A surface crowded with lysine and arginine poses a chemical problem for a binder. Its charges are long, flexible and already comfortable in water, so any contact must repay the cost of displacing that water. The target here was Cas2, a bacterial CRISPR-associated endoribonuclease, at a largely helical site where such residues mingle with a few nonpolar ones. The binder was a 92-residue miniprotein that presented a β-sheet and its loops to this site. All structures and all changes in binding described here were computed, and none was measured.

Target sequence: MLYVVVYDLPDNRRRTKLAKVLLAFGDRVQESVFECDLSDAAELARMVKQIERRICVDKGDAVRIYRLCATCVNEALVLGGTSLAQDPELIIV

Starting binder: MSFKEKLVKALSKEIKKKGKIDDIEVEFEWKGKEFVAFLEKDGDNYYFTLFAPGVKGNMVEKEVPIEEISKKEKNILKIFSELGEELLKKLQ

Backbone model:
């Protein structure tokens, strides 16, 4: 199942650390956007736990995680940049 | 140099540089692949994390109550060495 992780961390150190962690779960498709193709609920729970450990909500850190069903992934539009994480990387110009 | 030796060397250097173990982050390379280790203290626990960025599903972690860790660097390095063995098994 594909998960889109979008984050906004004002602190550079926390933001950089979170991005490194997210590379263990998915691909960085934009500056603060990851696409994580997770195989089961245990992997999702592990990713959420790791994210929670790296953010400080009291300091304005925020993360949104959107789950995309197969139909939604098939209908997604990618204009430029990197293709969806479930496909081979392609340049769309 | 073995994976364990690379990991231990990087951790020892950073621990000595900071003079404390509360927030340690190291990066090192082994066989052309990058690895990251975190040692983090939060409340009553130490959190150990070891992974290779860009390789999905190869993260190992351990949570240890602060009371169970002596202040000796050797105990921290032993825990990371065990995590290193676990990570390498996942990479096969």
């Amino acid at each position: 199942m594909l998960y889109v992780v979008v984050y906004d961390l004002p602190d550079n150190r926390r933001r950089t650390k979170l991005a490194k962690v997210l590379l263990a779960f998915g691909d960085r498709v934009q500056e603060s956007v990851f696409e994580c193709d997770l195989s089961d609920a245990a992997e999702l729970a592990r990713m959420v736990k790791q994210i929670e450990r790296r953010i400080c909500v009291d300091k304005g850190d925020a993360v949104r995680i959107y789950r995309l069903c197969a139909t939604c992934v098939n209908e997604a539009l990618v204009l430029g940049g990197t293709s969806l994480a479930q496909d081979p990387e392609l340049i769309i110009v | 140099m073995s994976f364990k030796e690379k990991l231990v060397k990087a951790l020892s250097k950073e621990i000595k540089k900071k003079g404390k173990i509360d927030d340690i982050e190291v990066e090192f390379e082994w066989k052309g692949k990058e690895f990251v280790a975190f040692l983090e203290k939060d409340g009553d626990n130490y959190y150990f994390t070891l992974f290779a960025p860009g390789v999905k599903g190869n993260m190992v972690e351990k949570e240890v109550p602060i009371e169970e860790i002596s202040k000796k660097e050797k105990n921290i390095l032993k825990i990371f060495s065990e995590l290193g063995e676990e990570l390498l098994k996942k990479l096969q």

Every change was made in the binder, and each design was built on and compared with the incumbent, the best design up to that point.

## Design 1

E40R+Y47F+G57M greatly reduced predicted binding, and no reliable pose emerged. Binder E40 had formed salt bridges with target K17 and R54, Y47 had rested against target R53, and G57 had made a backbone hydrogen bond with target A24. An arginine among basic neighbours was a likely culprit, though the changes were not separated.

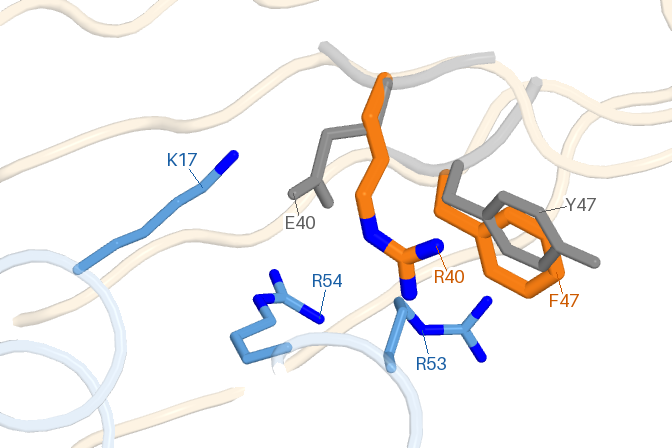
E40R and Y47F are overlaid on the earlier pose near target K17, R53 and R54, with old side chains gray, new ones orange and target residues blue. These views use one predicted model apiece and draw its polar contacts as dashes; some don't hold up in repeat predictions, and the text doesn't count them.

## Design 2

With F38E, the binder was predicted to bind more weakly. The ring on its second strand had covered target K17, V21 and R54. Glutamate made a salt bridge with R54 but gave up that packing, and binder D23 lost its salt bridges. Even amid positive charge, nonpolar contact seemed to be worth more here.

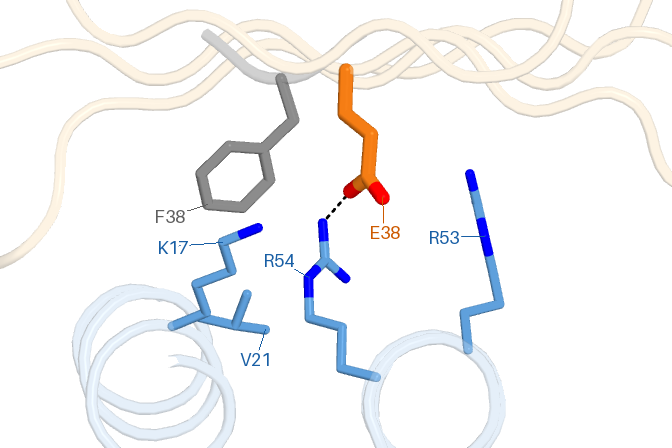
F38E is shown with target K17, V21, R53 and R54.

## Design 3

D23E+G54S+E61P sharply reduced predicted binding, leaving no dependable pose. Binder D23 had paired with target R13 and K17, G54 had hydrogen-bonded to the backbone of target L23, and E61 had engaged target K49 and Q50. Proline removes the charge and fits strands poorly, while serine restricts a glycine's backbone freedom, so there were several possible causes.

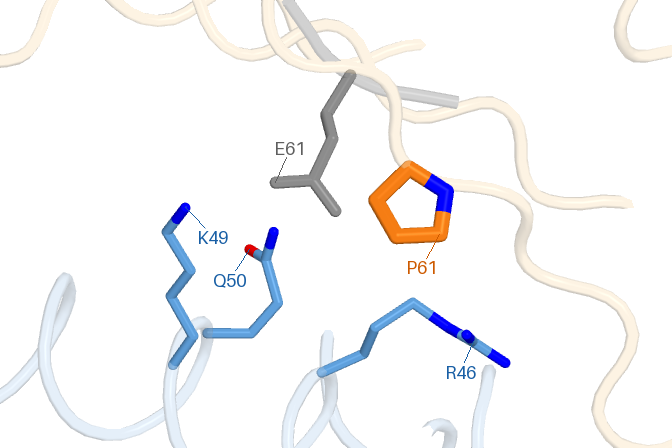
E61P is shown with target R46, K49 and Q50.

## Design 4

After T49W, predicted binding was reduced. The threonine on the binder's third strand had hydrogen-bonded to target R54, whereas tryptophan lay against target V21, A24, F25 and Q50. Binder F51 slipped from V21 to A24, and D23 lost its salt bridges. The large ring may have gained its contacts by displacing its neighbours.

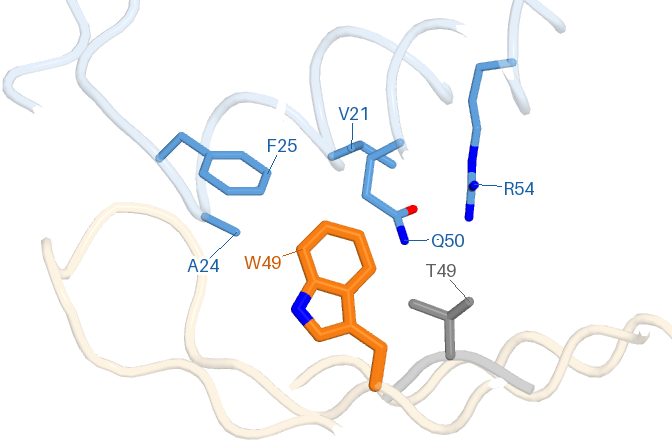
T49W is shown with target V21, A24, F25, Q50 and R54.

## Design 5

F51H+V55I+E61L was predicted to bind far more weakly, with no trustworthy pose. Binder F51 had sat against target K20 and V21, while V55 only grazed target L23 and A24. Histidine made a nonpolar contact more polar, and leucine removed the acid facing target K49. Either could have been costly.

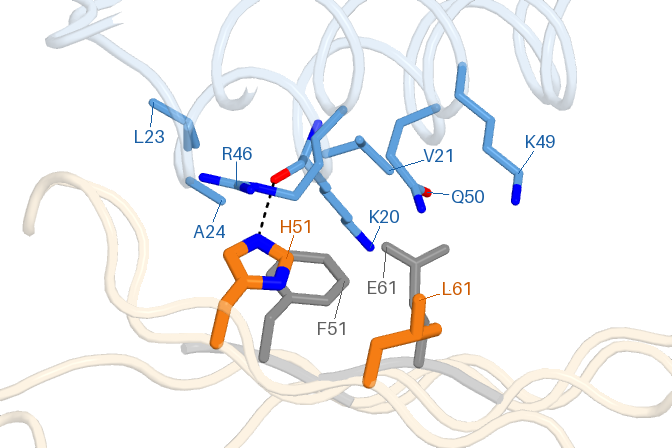
F51H and E61L are shown with target K20, V21, L23, A24, R46, K49 and Q50.

## Design 6

Y47M+F51Y+K56R reduced predicted binding. Binder M47 still touched target R53, Y51 added target A24 to its predecessor's contacts, and R56 kept both the packing against target F25 and G26 and the salt bridge with target D27. Binder D23 lost its salt bridges as others formed nearby, but the contacts offered no clear explanation.

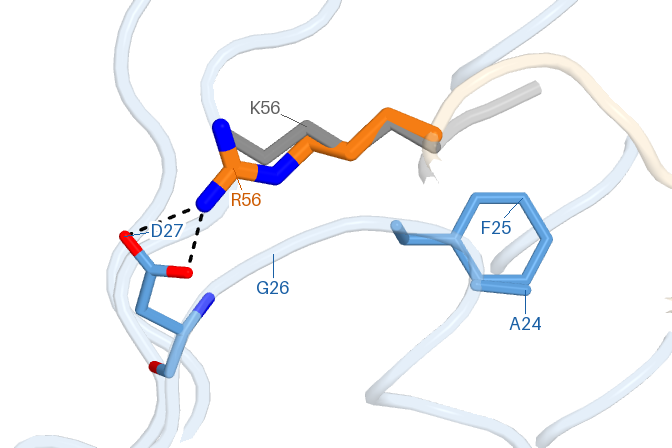
K56R is shown with target A24, F25, G26 and D27.

## Design 7

For F38W+E40L+Y47W, predicted binding was greatly reduced and the pose was uncertain. These binder positions had together met target K17, V21, R53 and R54. Leucine could not replace the salt bridges of E40, and the two larger rings may have crowded each other, but no single cause was established.

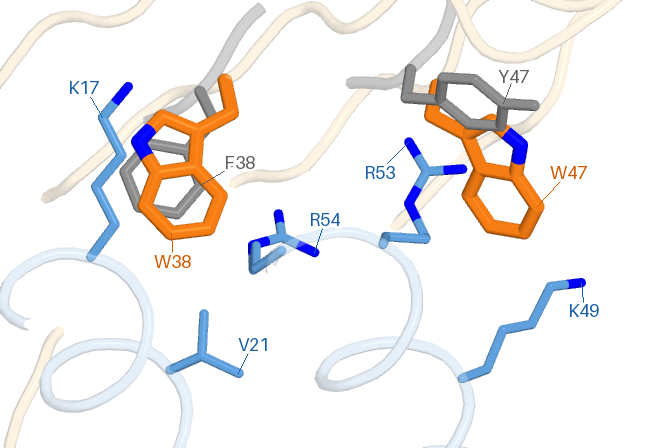
F38W and Y47W are shown with target K17, V21, K49, R53 and R54.

## Design 8

M59R alone greatly reduced predicted binding, and no convincing pose was found. The binder's loop methionine had nestled against target F25 and Q50. Arginine presumably brought a charge that was costly to bury, close to an already positive helix.

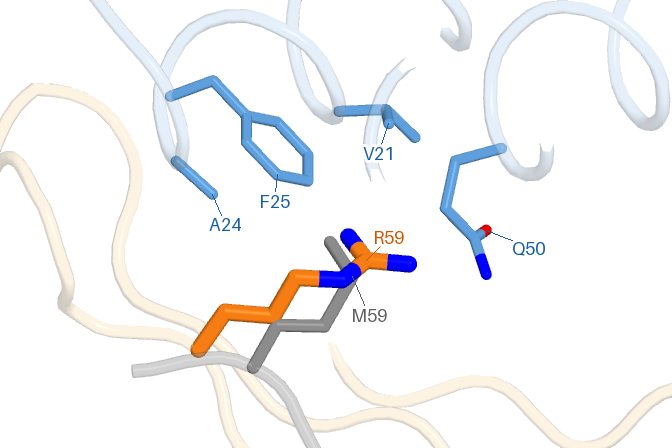
M59R is shown with target V21, A24, F25 and Q50.

## Design 9

F51R+G57Y was predicted to bind more weakly, and in a different pose. Binder R51 left target K20 and V21 to hydrogen-bond with the backbone of target E52, R53 and I55. Binder Y57 met target D58 instead of A24. These contacts belonged to another arrangement, suggesting that the original one accommodated the pair poorly.

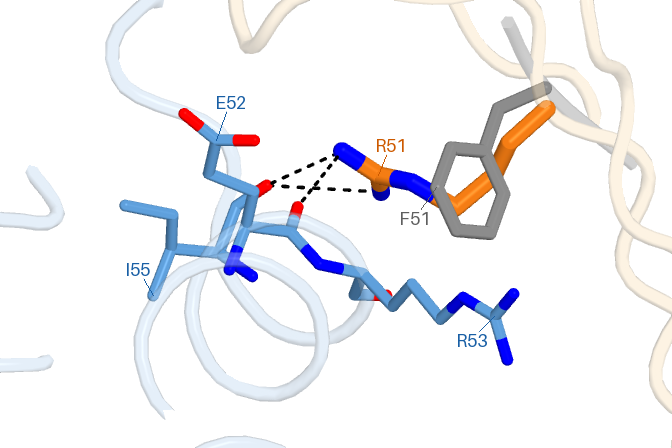
F51R is shown with target E52, R53 and I55, with the old binder overlaid on the new pose.

## Design 10

Predicted binding under Y47H+F48P+F51I was reduced. Binder H47 stayed against target R53, while I51 touched target V21 and A24 but no longer K20. Binder G54 lost its backbone hydrogen bond to target L23. Position 48 had no lasting target contact before or after, although proline there could have distorted the strand.

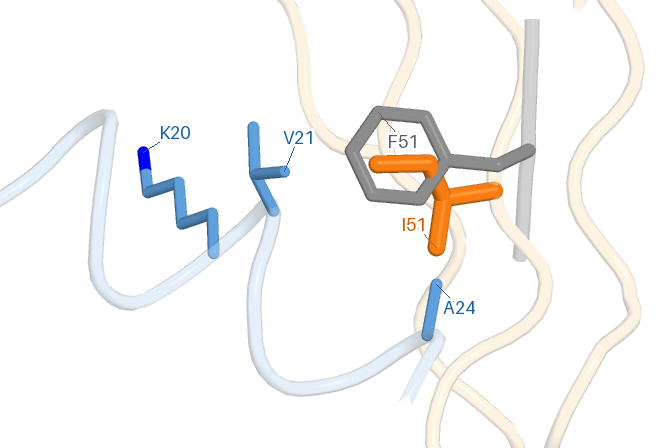
F51I is shown with target K20, V21 and A24.

## Design 11

The single change F51S was predicted to bind far more weakly, and no pose could be assigned with confidence. Serine is too small and polar to cover target V21 and the hydrocarbon stem of K20. The result suggested that the binder's phenylalanine was an anchor of the interface.

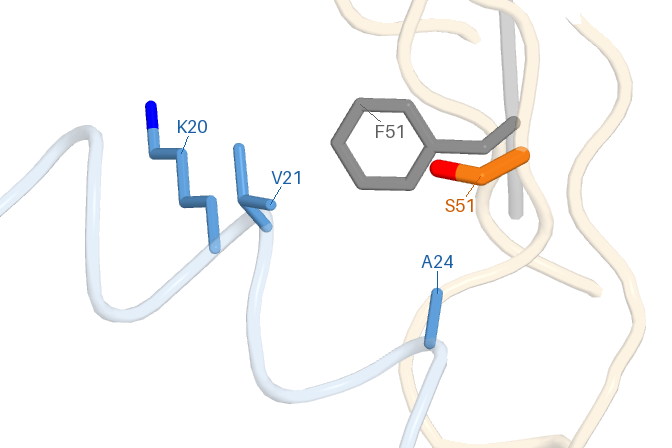
F51S is shown with target K20, V21 and A24.

## Design 12

F38Y+V55I left predicted binding essentially unchanged, so the incumbent stayed. Binder Y38 kept target K17 and R54 but lost V21, and I55 remained at the fringe. Binder D23 lost its salt bridges, while E25 moved from target K20 to K17 and E34 took up K20. The acids along this edge appeared able to substitute for one another.

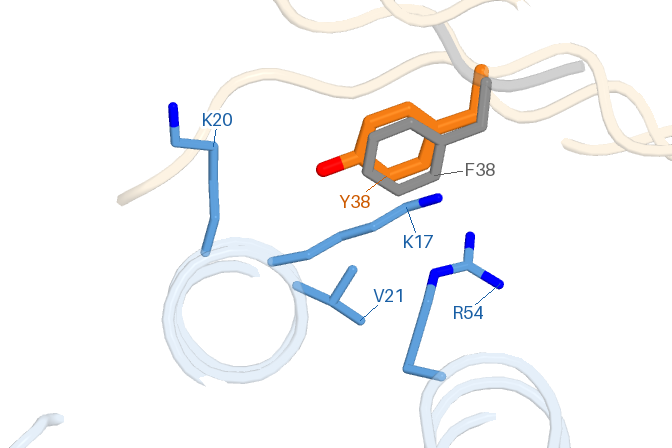
F38Y is shown with target K17, K20, V21 and R54.

## Design 13

With M59A+E61D, predicted binding was reduced. Binder D61 preserved the salt bridge with target K49 and the hydrogen bond to Q50, but A59 only brushed the surface where methionine had packed. Binder K90 also approached the like charge of target R46. Lost packing may have mattered in this setting, though neither change was isolated.

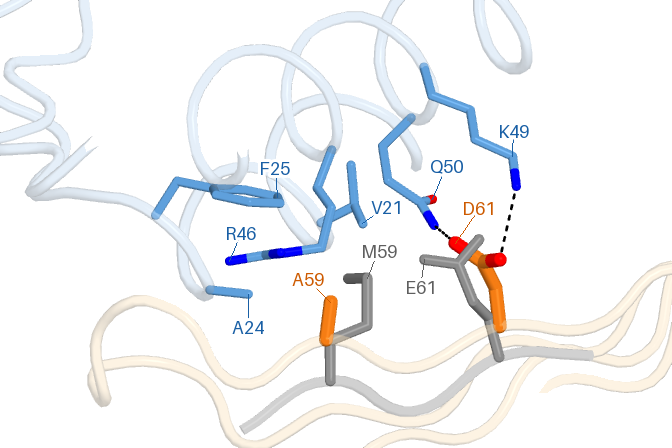
M59A and E61D are shown with target V21, A24, F25, R46, K49 and Q50.

## Design 14

E61K greatly reduced predicted binding and yielded no credible pose. The glutamate on the binder's fourth strand had paired with target K49, with target R46 nearby. Reversing its charge probably turned attraction into repulsion, a reading consistent with the earlier designs that had removed this acid.

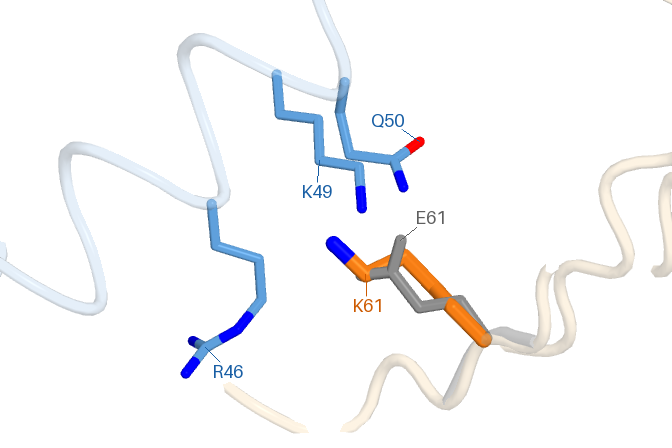
E61K is overlaid on the earlier pose near target R46, K49 and Q50.

## Design 15

N58S improved predicted binding and became the incumbent. The binder's loop asparagine had made no persistent target contact, and serine only skimmed target A24. Elsewhere, binder F51 gained A24 and E61 paired with target R46, although K90 also drew near that arginine. The benefit was probably indirect, perhaps through better seating of the loop.

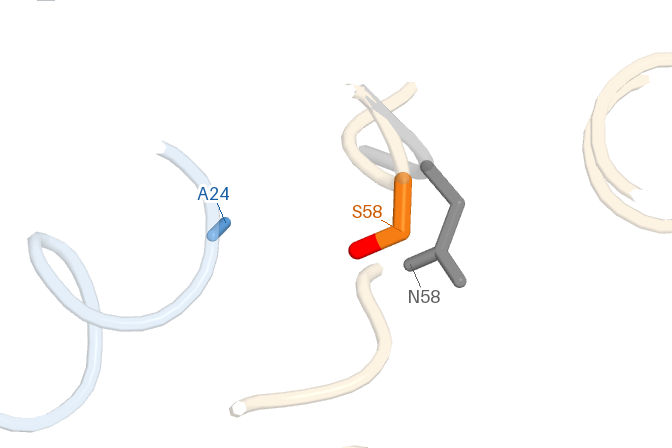
N58S is shown with target A24.

## Design 16

I21L+E61D was predicted to bind more tightly, and both changes were carried forward. Binder position 21 remained without a stable target contact. The shorter D61 kept target R46 and Q50 and added a salt bridge with K49, while binder T49 gained a hydrogen bond to Q50 and K90 paired with target E43. Aspartate may have fitted this polar cluster better, but an indirect contribution from leucine could not be excluded.

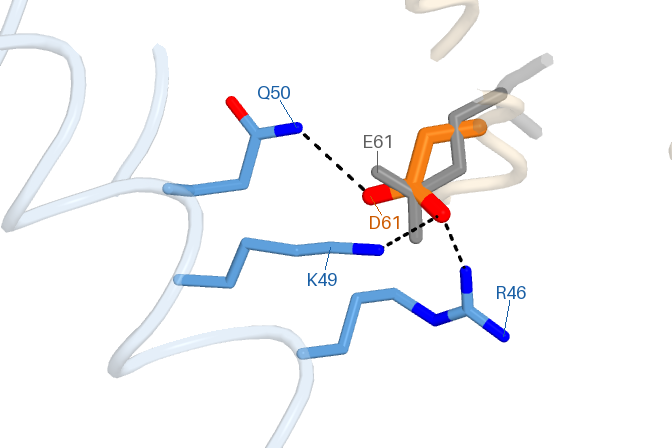
E61D is shown with target R46, K49 and Q50.

## Design 17

F38W made no appreciable difference to predicted binding and was not adopted. Tryptophan covered target K17, V21 and R54 just as phenylalanine had, while binder E25 traded target K20 for R13 and K17. The position evidently had room for a larger ring, making this change alone an unlikely explanation for design 7.

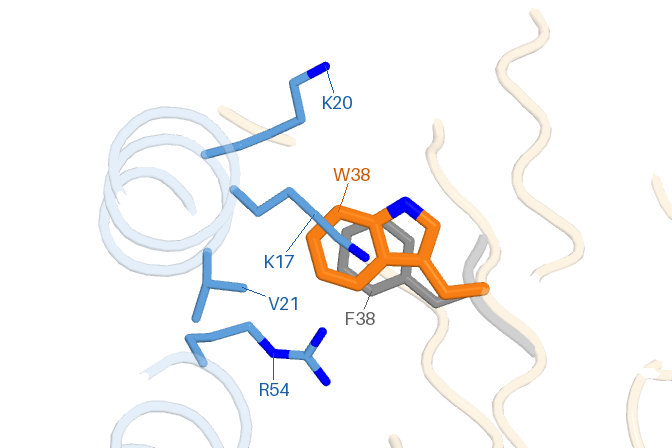
F38W is shown with target K17, K20, V21 and R54.

## Design 18

With F3L+F38W+M59A, predicted binding was improved, and all three changes were kept. Binder position 3, in the first helix, stayed clear of the target, and W38 behaved as in design 17. Binder A59 gave up most of methionine's packing but retained target F25 and gained a backbone hydrogen bond with target R46. Since F38W alone had been neutral, the gain probably required F3L, M59A or both. The contrast with design 13 suggested that the effect of alanine depended on its surroundings.

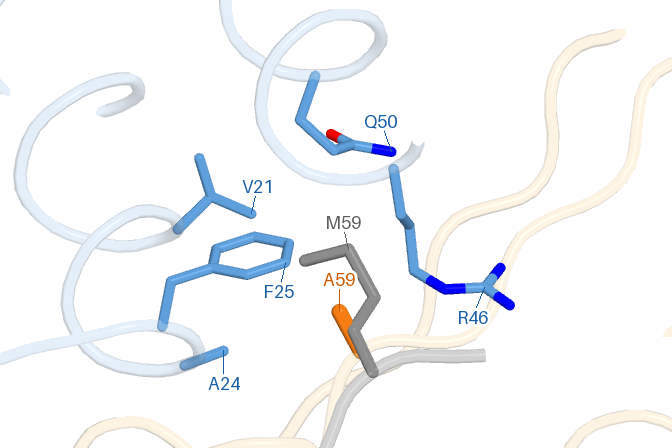
M59A is shown with target V21, A24, F25, R46 and Q50.

## What the predictions favored

The best design overall was design 18, which carried F3L+I21L+F38W+N58S+M59A+E61D. It had a confidently modelled interface and was predicted to bind far more tightly than the starting binder.

Final binder: MSLKEKLVKALSKEIKKKGKLDDIEVEFEWKGKEFVAWLEKDGDNYYFTLFAPGVKGSAVDKEVPIEEISKKEKNILKIFSELGEELLKKLQ

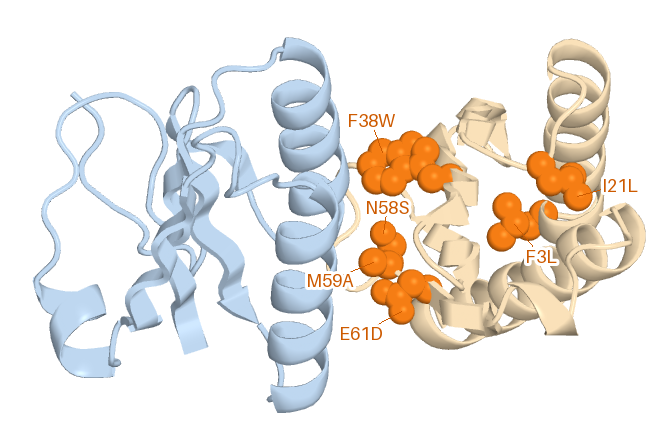
The final complex is shown with the target pale blue, the binder pale orange and the side chains that differ from the start as orange spheres.

The predictions favored an aromatic centre surrounded by acids. Binder position 51 did best as phenylalanine, over target K20, V21 and A24, and position 38 accepted any of the three aromatic rings tried beside target K17 and R54. Binder position 61 called for an acid facing target R46 and K49. E40 served target K17, R53 and R54, and further acids at 23, 25, 27, 34 and 42 lined the basic rim.

In the binder's loop, G54 and G57 hydrogen-bonded to the target backbone, K56 paired with target D27, and the best design had small residues at 58 and 59. Tyrosine remained at 47, although its replacements were never tested alone.

The predictions argued against positive charge at binder positions 59 and 61, and probably 40, against a bulky ring at 49, and against trading the rings at 38 and 51 for smaller polar side chains.